Designing a minibinder against a PaaI family thioesterase

The surface this binder covers consists of the target's N-terminal loop, the helix that follows it and a neighbouring stretch of strand. The target is a PaaI family thioesterase from Bacteroidota, possibly one domain of the full protein, and the 81-residue minibinder meets it with its first and third helices. All structures and binding outcomes here are computed, and none is measured.

Target sequence: MTFTPQEPGFIEMVREKISGNHFTNFIGFSIHTIDAGYIEGSLSLEQHHLQQMEFVHGGVTATVSDIVMGFAAFTLVKKGQGVVTVEMKVSYFNPGKGDTLHAIGRVVKAGSRLHFCESELWVHKGNQQTLIAKGTATMALVSSEDIKR

Starting binder: GDDDDDDNEKYLRFYRRLARIAERQMKRFLKEAGGDEKAASKKMVKFMRKLYKKLKKQGLSERELRLHRTYYRFYRQKSKQ

The predicted pose of the binder on its target:
Amino acid sequence: MTFTPQEPGFIEMVREKISGNHFTNFIGFSIHTIDAGYIEGSLSLEQHHLQQMEFVHGGVTATVSDIVMGFAAFTLVKKGQGVVTVEMKVSYFNPGKGDTLHAIGRVVKAGSRLHFCESELWVHKGNQQTLIAKGTATMALVSSEDIKR
Amino acid sequence: GDDDDDDNEKYLRFYRRLARIAERQMKRFLKEAGGDEKAASKKMVKFMRKLYKKLKKQGLSERELRLHRTYYRFYRQKSKQ
Repeated sequence: MTFTPQEPGFIEMVREKISGNHFTNFIGFSIHTIDAGYIEGSLSLEQHHLQQMEFVHGGVTATVSDIVMGFAAFTLVKKGQGVVTVEMKVSYFNPGKGDTLHAIGRVVKAGSRLHFCESELWVHKGNQQTLIAKGTATMALVSSEDIKR
Repeated sequence: GDDDDDDNEKYLRFYRRLARIAERQMKRFLKEAGGDEKAASKKMVKFMRKLYKKLKKQGLSERELRLHRTYYRFYRQKSKQ
């Protein structure tokens, strides 16, 4: 599915949103591909991302899934709009052990008020990769006026 | 590492170059068309097709080519409104 952005400046809109997102920056997730309805990014795995058995913590996986789906939806908004997650489901397939968490988020269906998104998350160790999770989400488009009241 | 950062910087430079070229050319076509956005966008569609052929010969990455197609669709959609 290919999408047309609402704003020709949509990549800079995403980059500005990322720069103000302290939580994304704190966990170390970097977005490096931005296109209409599509986000790719990665996270260098460190001790604070891991659970007691040294696999990627399920909360980190869910957080990154939400981030890439939310920003994928955000590539399709108009100026003055934001995106909020209405619901999200993450299916965990395999434990993740490796050096890098790689995530793809994409819009599957774009609507006037809702965008439906999917994600897939991979852990890389050298040349090997393991699919650790897939997500789905419903994202709502909100305006500054809708939020203020 | 350094190689990943270089690839991301190349992609961002391509985006900014493409956006600047498109904005400058659309401003010119809009002025020539007396503010008629539909007519200017039709000229932009033809311009972007020629630009694509030119840039493709320069060995663009798949994500750079995809981004160019995204901008082409933007002006094509505007040309029908």

Each candidate makes one or more substitutions in the template, the best design so far, and is compared with it.

1. What does R16->Q, in the binder's first helix, do to the starting design?

Result: It is predicted to weaken binding, and the template stays. Binder R16 lies near target R15, so a neutral glutamine might be expected to relieve repulsion. Yet the candidate cannot be placed reliably on the target, which the contacts do not explain.

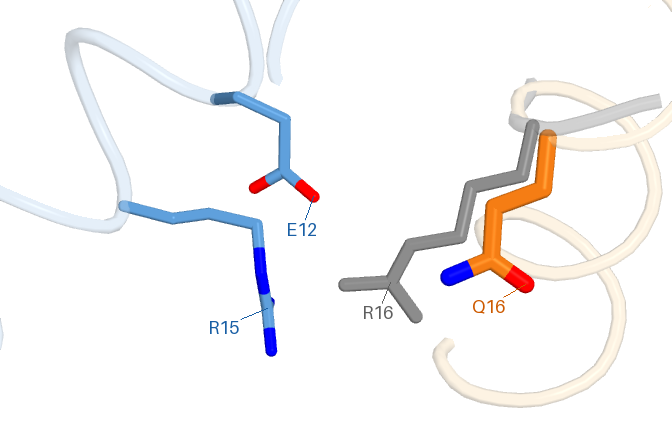
R16->Q laid onto the earlier design's pose near target E12 and R15, with the old side chain gray, the new one orange and the target's residues blue. The close-ups each come from a single predicted structure, whose polar contacts are dashed; a bond that most other predictions lack is treated as absent in the text.

2. How does A19->Y, one turn further along that helix, fare?

Result: The candidate is a better predicted binder and becomes the template. Alanine has no consistent contact, whereas tyrosine reaches target P8 and G9. A proline ring and a glycine's exposed backbone suit a flat aromatic partner, so covering them probably accounts for the gain.

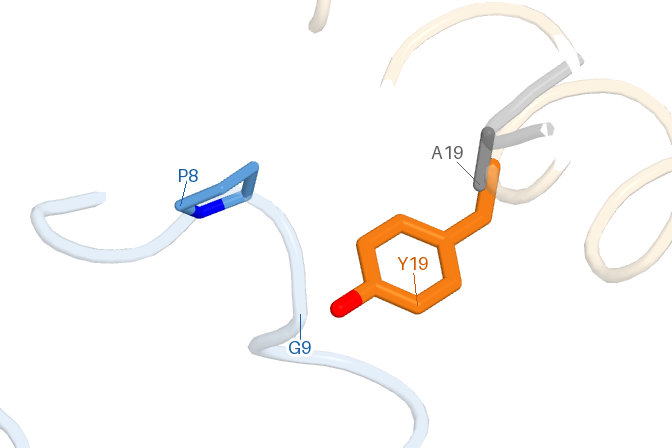
A19->Y beside target P8 and G9.

3. What happens with Y71->H in the third helix?

Result: The candidate is predicted to bind far worse and is dropped. Binder Y71 hydrogen-bonds to the backbone of target P8 and rests against P8 and F10. With histidine, the binding mode becomes uncertain. The smaller, more polar ring probably cannot both reach that backbone and cover the nonpolar surface.

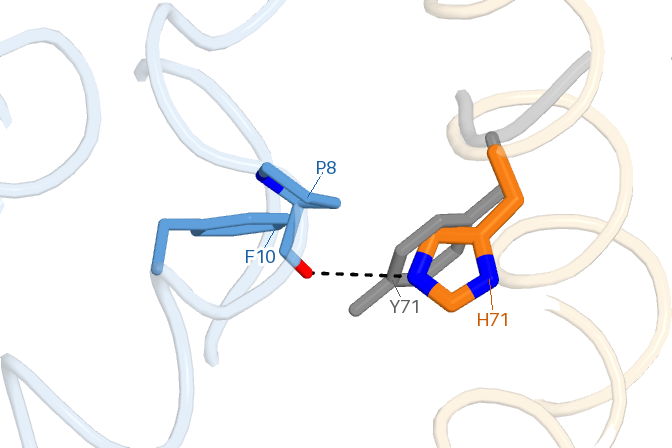
Y71->H with target P8 and F10.

4. How does L67->Y, also in the third helix, compare?

Result: It underperforms by a wide margin in silico, so leucine stays. Binder L67 makes a hydrophobic contact with target I11, and the tyrosine candidate has no dependable placement. A bulky, rigid ring may not fit the space that leucine fills.

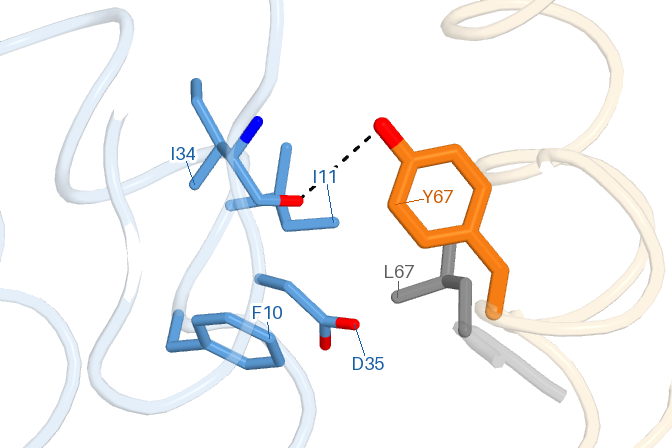
L67->Y among target F10, I11, I34 and D35.

5. What follows from D2->L in the binder's N-terminal loop, together with L12->E in the first helix?

Result: The pair is predicted to strengthen binding greatly, and both substitutions enter the template. Binder position 2 has no stable contact before or after, and position 12 gives up leucine's contact with target R15. Nearby, binder Y15 trades its contacts with target E12 for a hydrogen bond to R15, while binder Y19 extends onto target E12. Glutamate may suit the positive charge of R15, but the direct contacts do not explain so large a gain, and neither substitution can be credited alone.

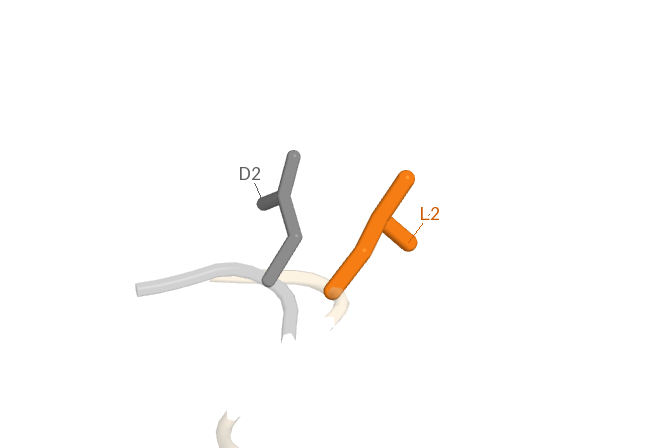
D2->L, with no target residue close enough to be drawn.

6. What is the combined effect of N8->Q and Y11->I in the first helix and R63->Q and Q77->F in the third?

Result: This is a much poorer predicted binder, and none of the four is kept. In the template, binder N8 touches target H32, and binder Y11 lies against T33 while hydrogen-bonding to the I34 backbone. Binder R63 and Q77 hydrogen-bond to target T33 and T4, respectively. The candidate's position on the target is unresolved. Isoleucine and phenylalanine side chains cannot form such bonds, but the loss cannot be assigned to any one change.

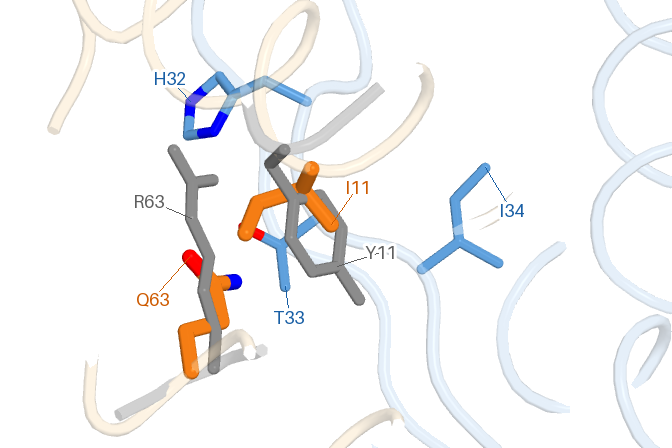
R63->Q and Y11->I laid onto the earlier design's pose, with target H32, T33 and I34.

7. What does D3->P do in the binder's N-terminal loop?

Result: Predicted binding is about the same, and the template is unchanged. Aspartate has no regular partner, whereas proline meets target H32. Binder L2 also settles against target T100 and H124, and binder R16 is no longer close to target R15. Proline may steady the loop, but these new contacts bring no clear advantage.

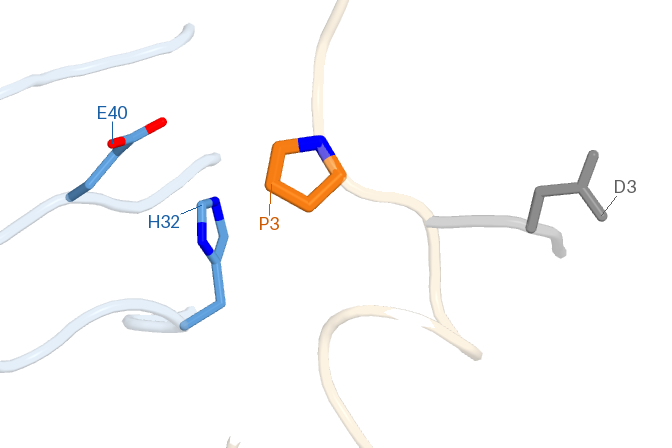
D3->P near target H32 and E40, with the old binder laid onto the new pose.

8. How does the third helix respond to R66->E with L67->H?

Result: The candidate underperforms badly in silico and is set aside. In the template, binder R66 only grazes target D35, while L67 contacts target I11 and hydrogen-bonds to D35 through its own backbone. No trustworthy arrangement emerges for the candidate. Glutamate could repel D35, and histidine is a polar partner for I11, so either or both may be responsible.

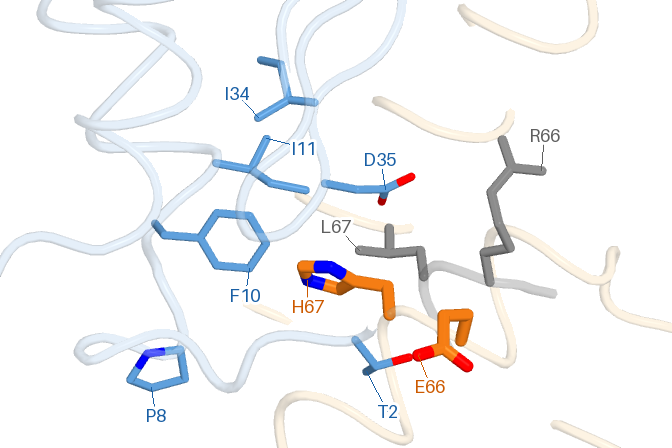
L67->H and R66->E with target residues including F10, I11, I34 and D35.

9. What about L67->V, which keeps this position aliphatic?

Result: It is predicted to bind far worse, and leucine is retained. The template's contacts with target I11 and D35 give way to an uncertain placement. Valine is shorter, branches next to the backbone and is less suited to a helix. Taken with the tyrosine candidate, this suggests that the site needs leucine's shape as well as its hydrophobicity.

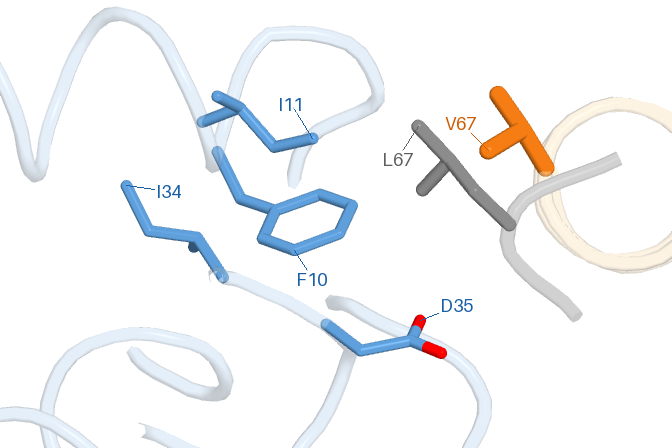
L67->V among target F10, I11, I34 and D35.

10. What comes of combining D3->P in the loop, N8->I in the first helix, and R69->G and F74->Y in the third?

Result: The candidate outperforms the template in silico, and all four substitutions are carried forward. Binder P3 gains a contact with target H32, and I8 keeps the one asparagine made there. Position 69 has no lasting contact either way. Binder Y74 covers target T4, P5 and P8 as phenylalanine did, but loses E7.

Elsewhere, binder L2 reaches target T100 and H124, and binder E12 forms a salt bridge with target R15. Binder R16 is no longer near R15, while the hydrogen bonds from binder Y15 to R15 and from binder Q77 to target T4 disappear. The salt bridge and a more nonpolar covering for H32 may help. D3->P alone makes little difference, so the other substitutions probably contribute, though none is isolated.

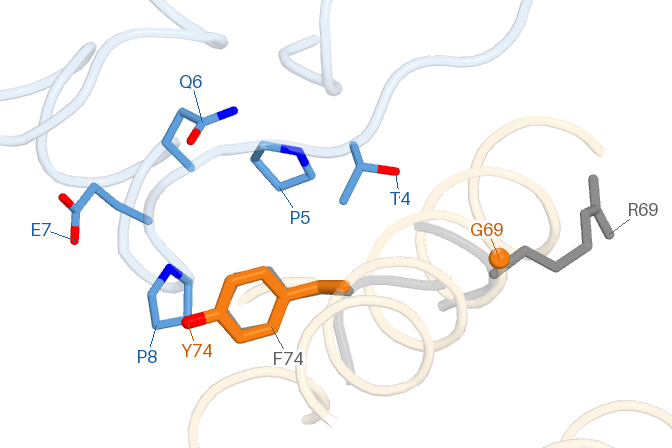
F74->Y and R69->G, with the target loop from T4 to P8.

11. How do P3->V in the loop and R73->K in the third helix fare together?

Result: They are predicted to weaken binding sharply, and neither is adopted. Valine keeps proline's contact with target H32. Binder R73 lies along target T2 and hydrogen-bonds to the F3 backbone, whereas lysine makes only a hydrogen bond to T2. Binder Q77 regains its bond to target T4, but binder L67 loses its backbone bond to D35. A looser hold on the target's N-terminus and a more flexible binder loop are both possible causes.

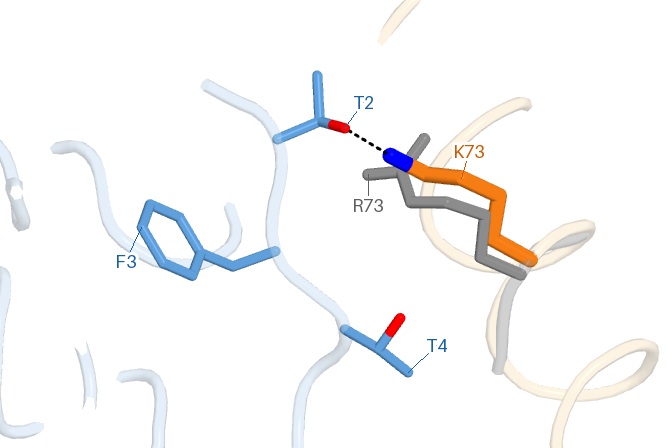
R73->K beside target T2, F3 and T4.

12. What happens when R73->K is paired with Q77->R, one turn along the helix?

Result: The candidate is a poorer predicted binder, so the template stands. Lysine again exchanges the target F3 backbone bond for one to T2. Binder R77 rests against target T4, as glutamine does, and adds no new partner. The visible change therefore lies at position 73.

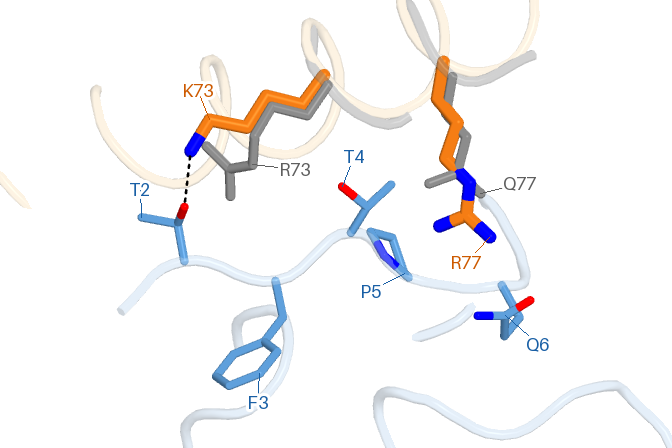
R73->K and Q77->R along the target loop from T2 to Q6.

13. What does R73->K do alone?

Result: It is predicted to bind worse, and arginine stays. The same exchange of contacts occurs at target T2 and F3, while binder R63 swaps its hydrogen bond to target T33 for a salt bridge with E40. Since lysine preserves the charge, arginine's reach and flat guanidinium group probably matter. This substitution could account for the loss in candidate 12, while the larger loss in candidate 11 suggests an added cost from P3->V.

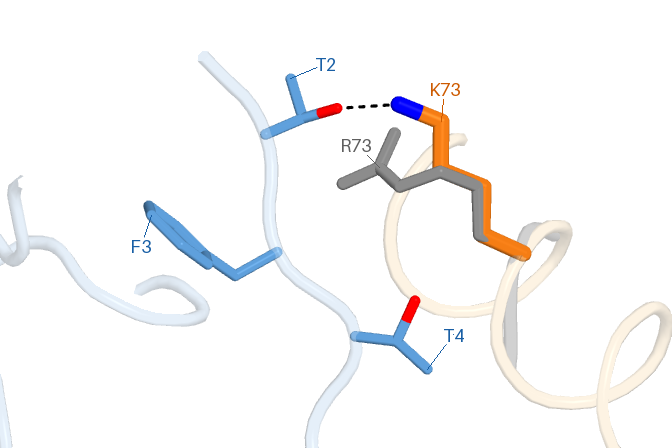
R73->K on its own, with target T2, F3 and T4.

14. How does Y11->Q in the first helix, with R66->A in the third, compare?

Result: This is a far poorer predicted binder and is discarded. Glutamine hydrogen-bonds to target T33, but lacks tyrosine's ring contact there and its bond to the I34 backbone. Alanine only brushes target D35, as arginine does. Binder R63 loses its bond to T33 and contacts target Y38 instead. The contacts point toward the missing tyrosine, although R66->A may share the cost.

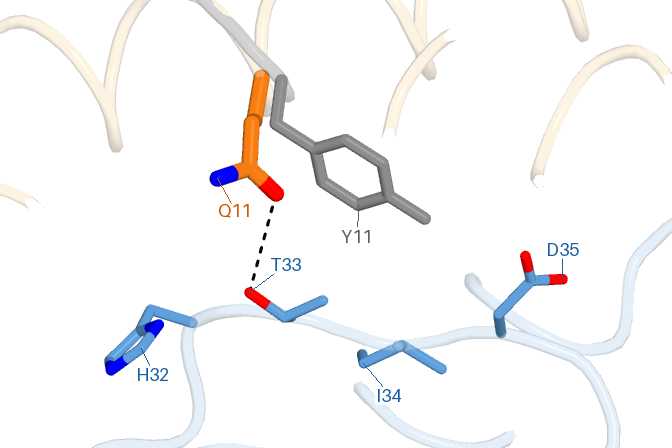
Y11->Q beside the target strand from H32 to D35.

15. What is the effect of reversing a charge in the third helix with R63->E?

Result: The candidate underperforms in silico, and arginine is kept. Binder R63 hydrogen-bonds to target T33, which glutamate hardly reaches. The shorter side chain also brings negative charge toward target E40, a plausible further penalty.

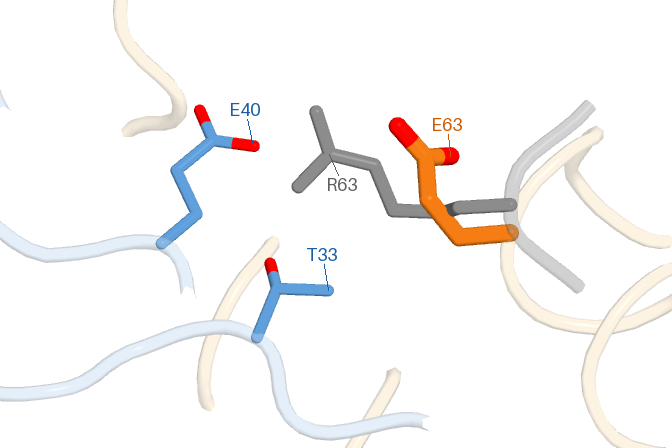
R63->E with target T33 and E40.

16. What does D4->T do in the binder's N-terminal loop?

Result: Predicted binding is essentially unchanged, and the template remains. Neither residue has a persistent target contact. Binder R63 switches from target T33 to a salt bridge with E40, suggesting that either partner can serve.

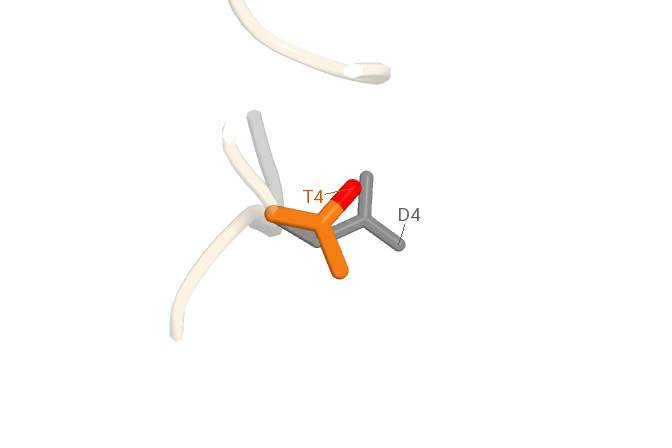
D4->T, with no target residue near enough to be shown.

17. How do L2->T in the loop and Y19->N in the first helix fare?

Result: The candidate is predicted to bind much worse and is not kept. Binder L2 spans target T100, H102 and H124, but threonine retains only H102. Binder Y19 covers target P8, G9 and E12, whereas asparagine just skims P8 and E12. Binder Y71 also loses its contact with target F10. Both smaller, polar side chains cover less surface, which probably explains the loss, though their shares cannot be separated.

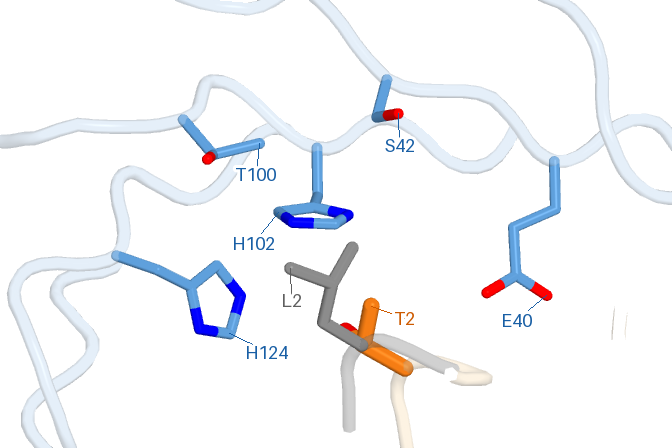
L2->T near target E40, S42, T100, H102 and H124.

The best design overall is candidate 10, which carries D2->L, D3->P, N8->I, L12->E, A19->Y, R69->G and F74->Y. It is predicted to bind far better than the starting design, and its interface is modelled with confidence.

Final binder: GLPDDDDIEKYERFYRRLYRIAERQMKRFLKEAGGDEKAASKKMVKFMRKLYKKLKKQGLSERELRLHGTYYRYYRQKSKQ

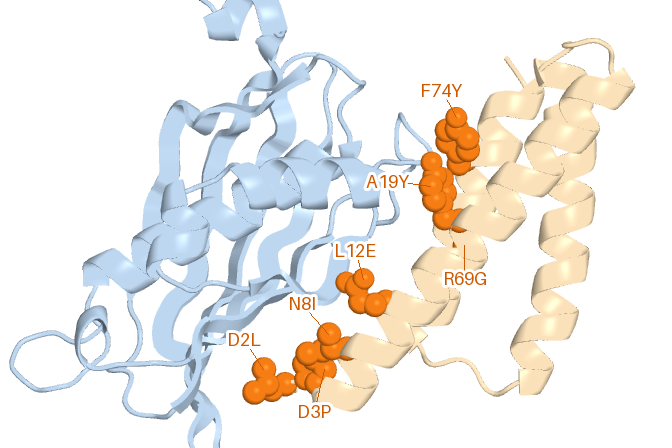
The whole final complex, with the target pale blue, the binder pale orange and the side chains that differ from the start as orange spheres.

The predictions favor a binder that surrounds the target's N-terminal loop and the adjoining helix with aromatic and nonpolar side chains. Single substitutions give the clearest support to four binder positions: tyrosine at 19 over target P8 and G9, tyrosine at 71 against P8 and F10, leucine at 67 against I11, and arginine at 73 reaching the F3 backbone. Arginine is also favored over glutamate at binder position 63, near target T33 and E40.

With less certainty, because they change only in groups, the predictions favor binder Y11 along target T33 and I34, binder E12 opposite target R15, binder L2 across target T100, H102 and H124, and an aromatic ring at 74 over target T4, P5 and P8. Binder P3 and I8 supply nonpolar contacts with target H32, while binder T70, never varied, touches target P5 and F10 and hydrogen-bonds to D35.

The changes to avoid, by these predictions, are smaller polar replacements for the interface tyrosines, a different shape at 67, lysine at 73, negative charge at 63 and glutamine at 16. Even substitutions that preserve charge or hydrophobicity can weaken predicted binding here, apparently because reach and shape matter too.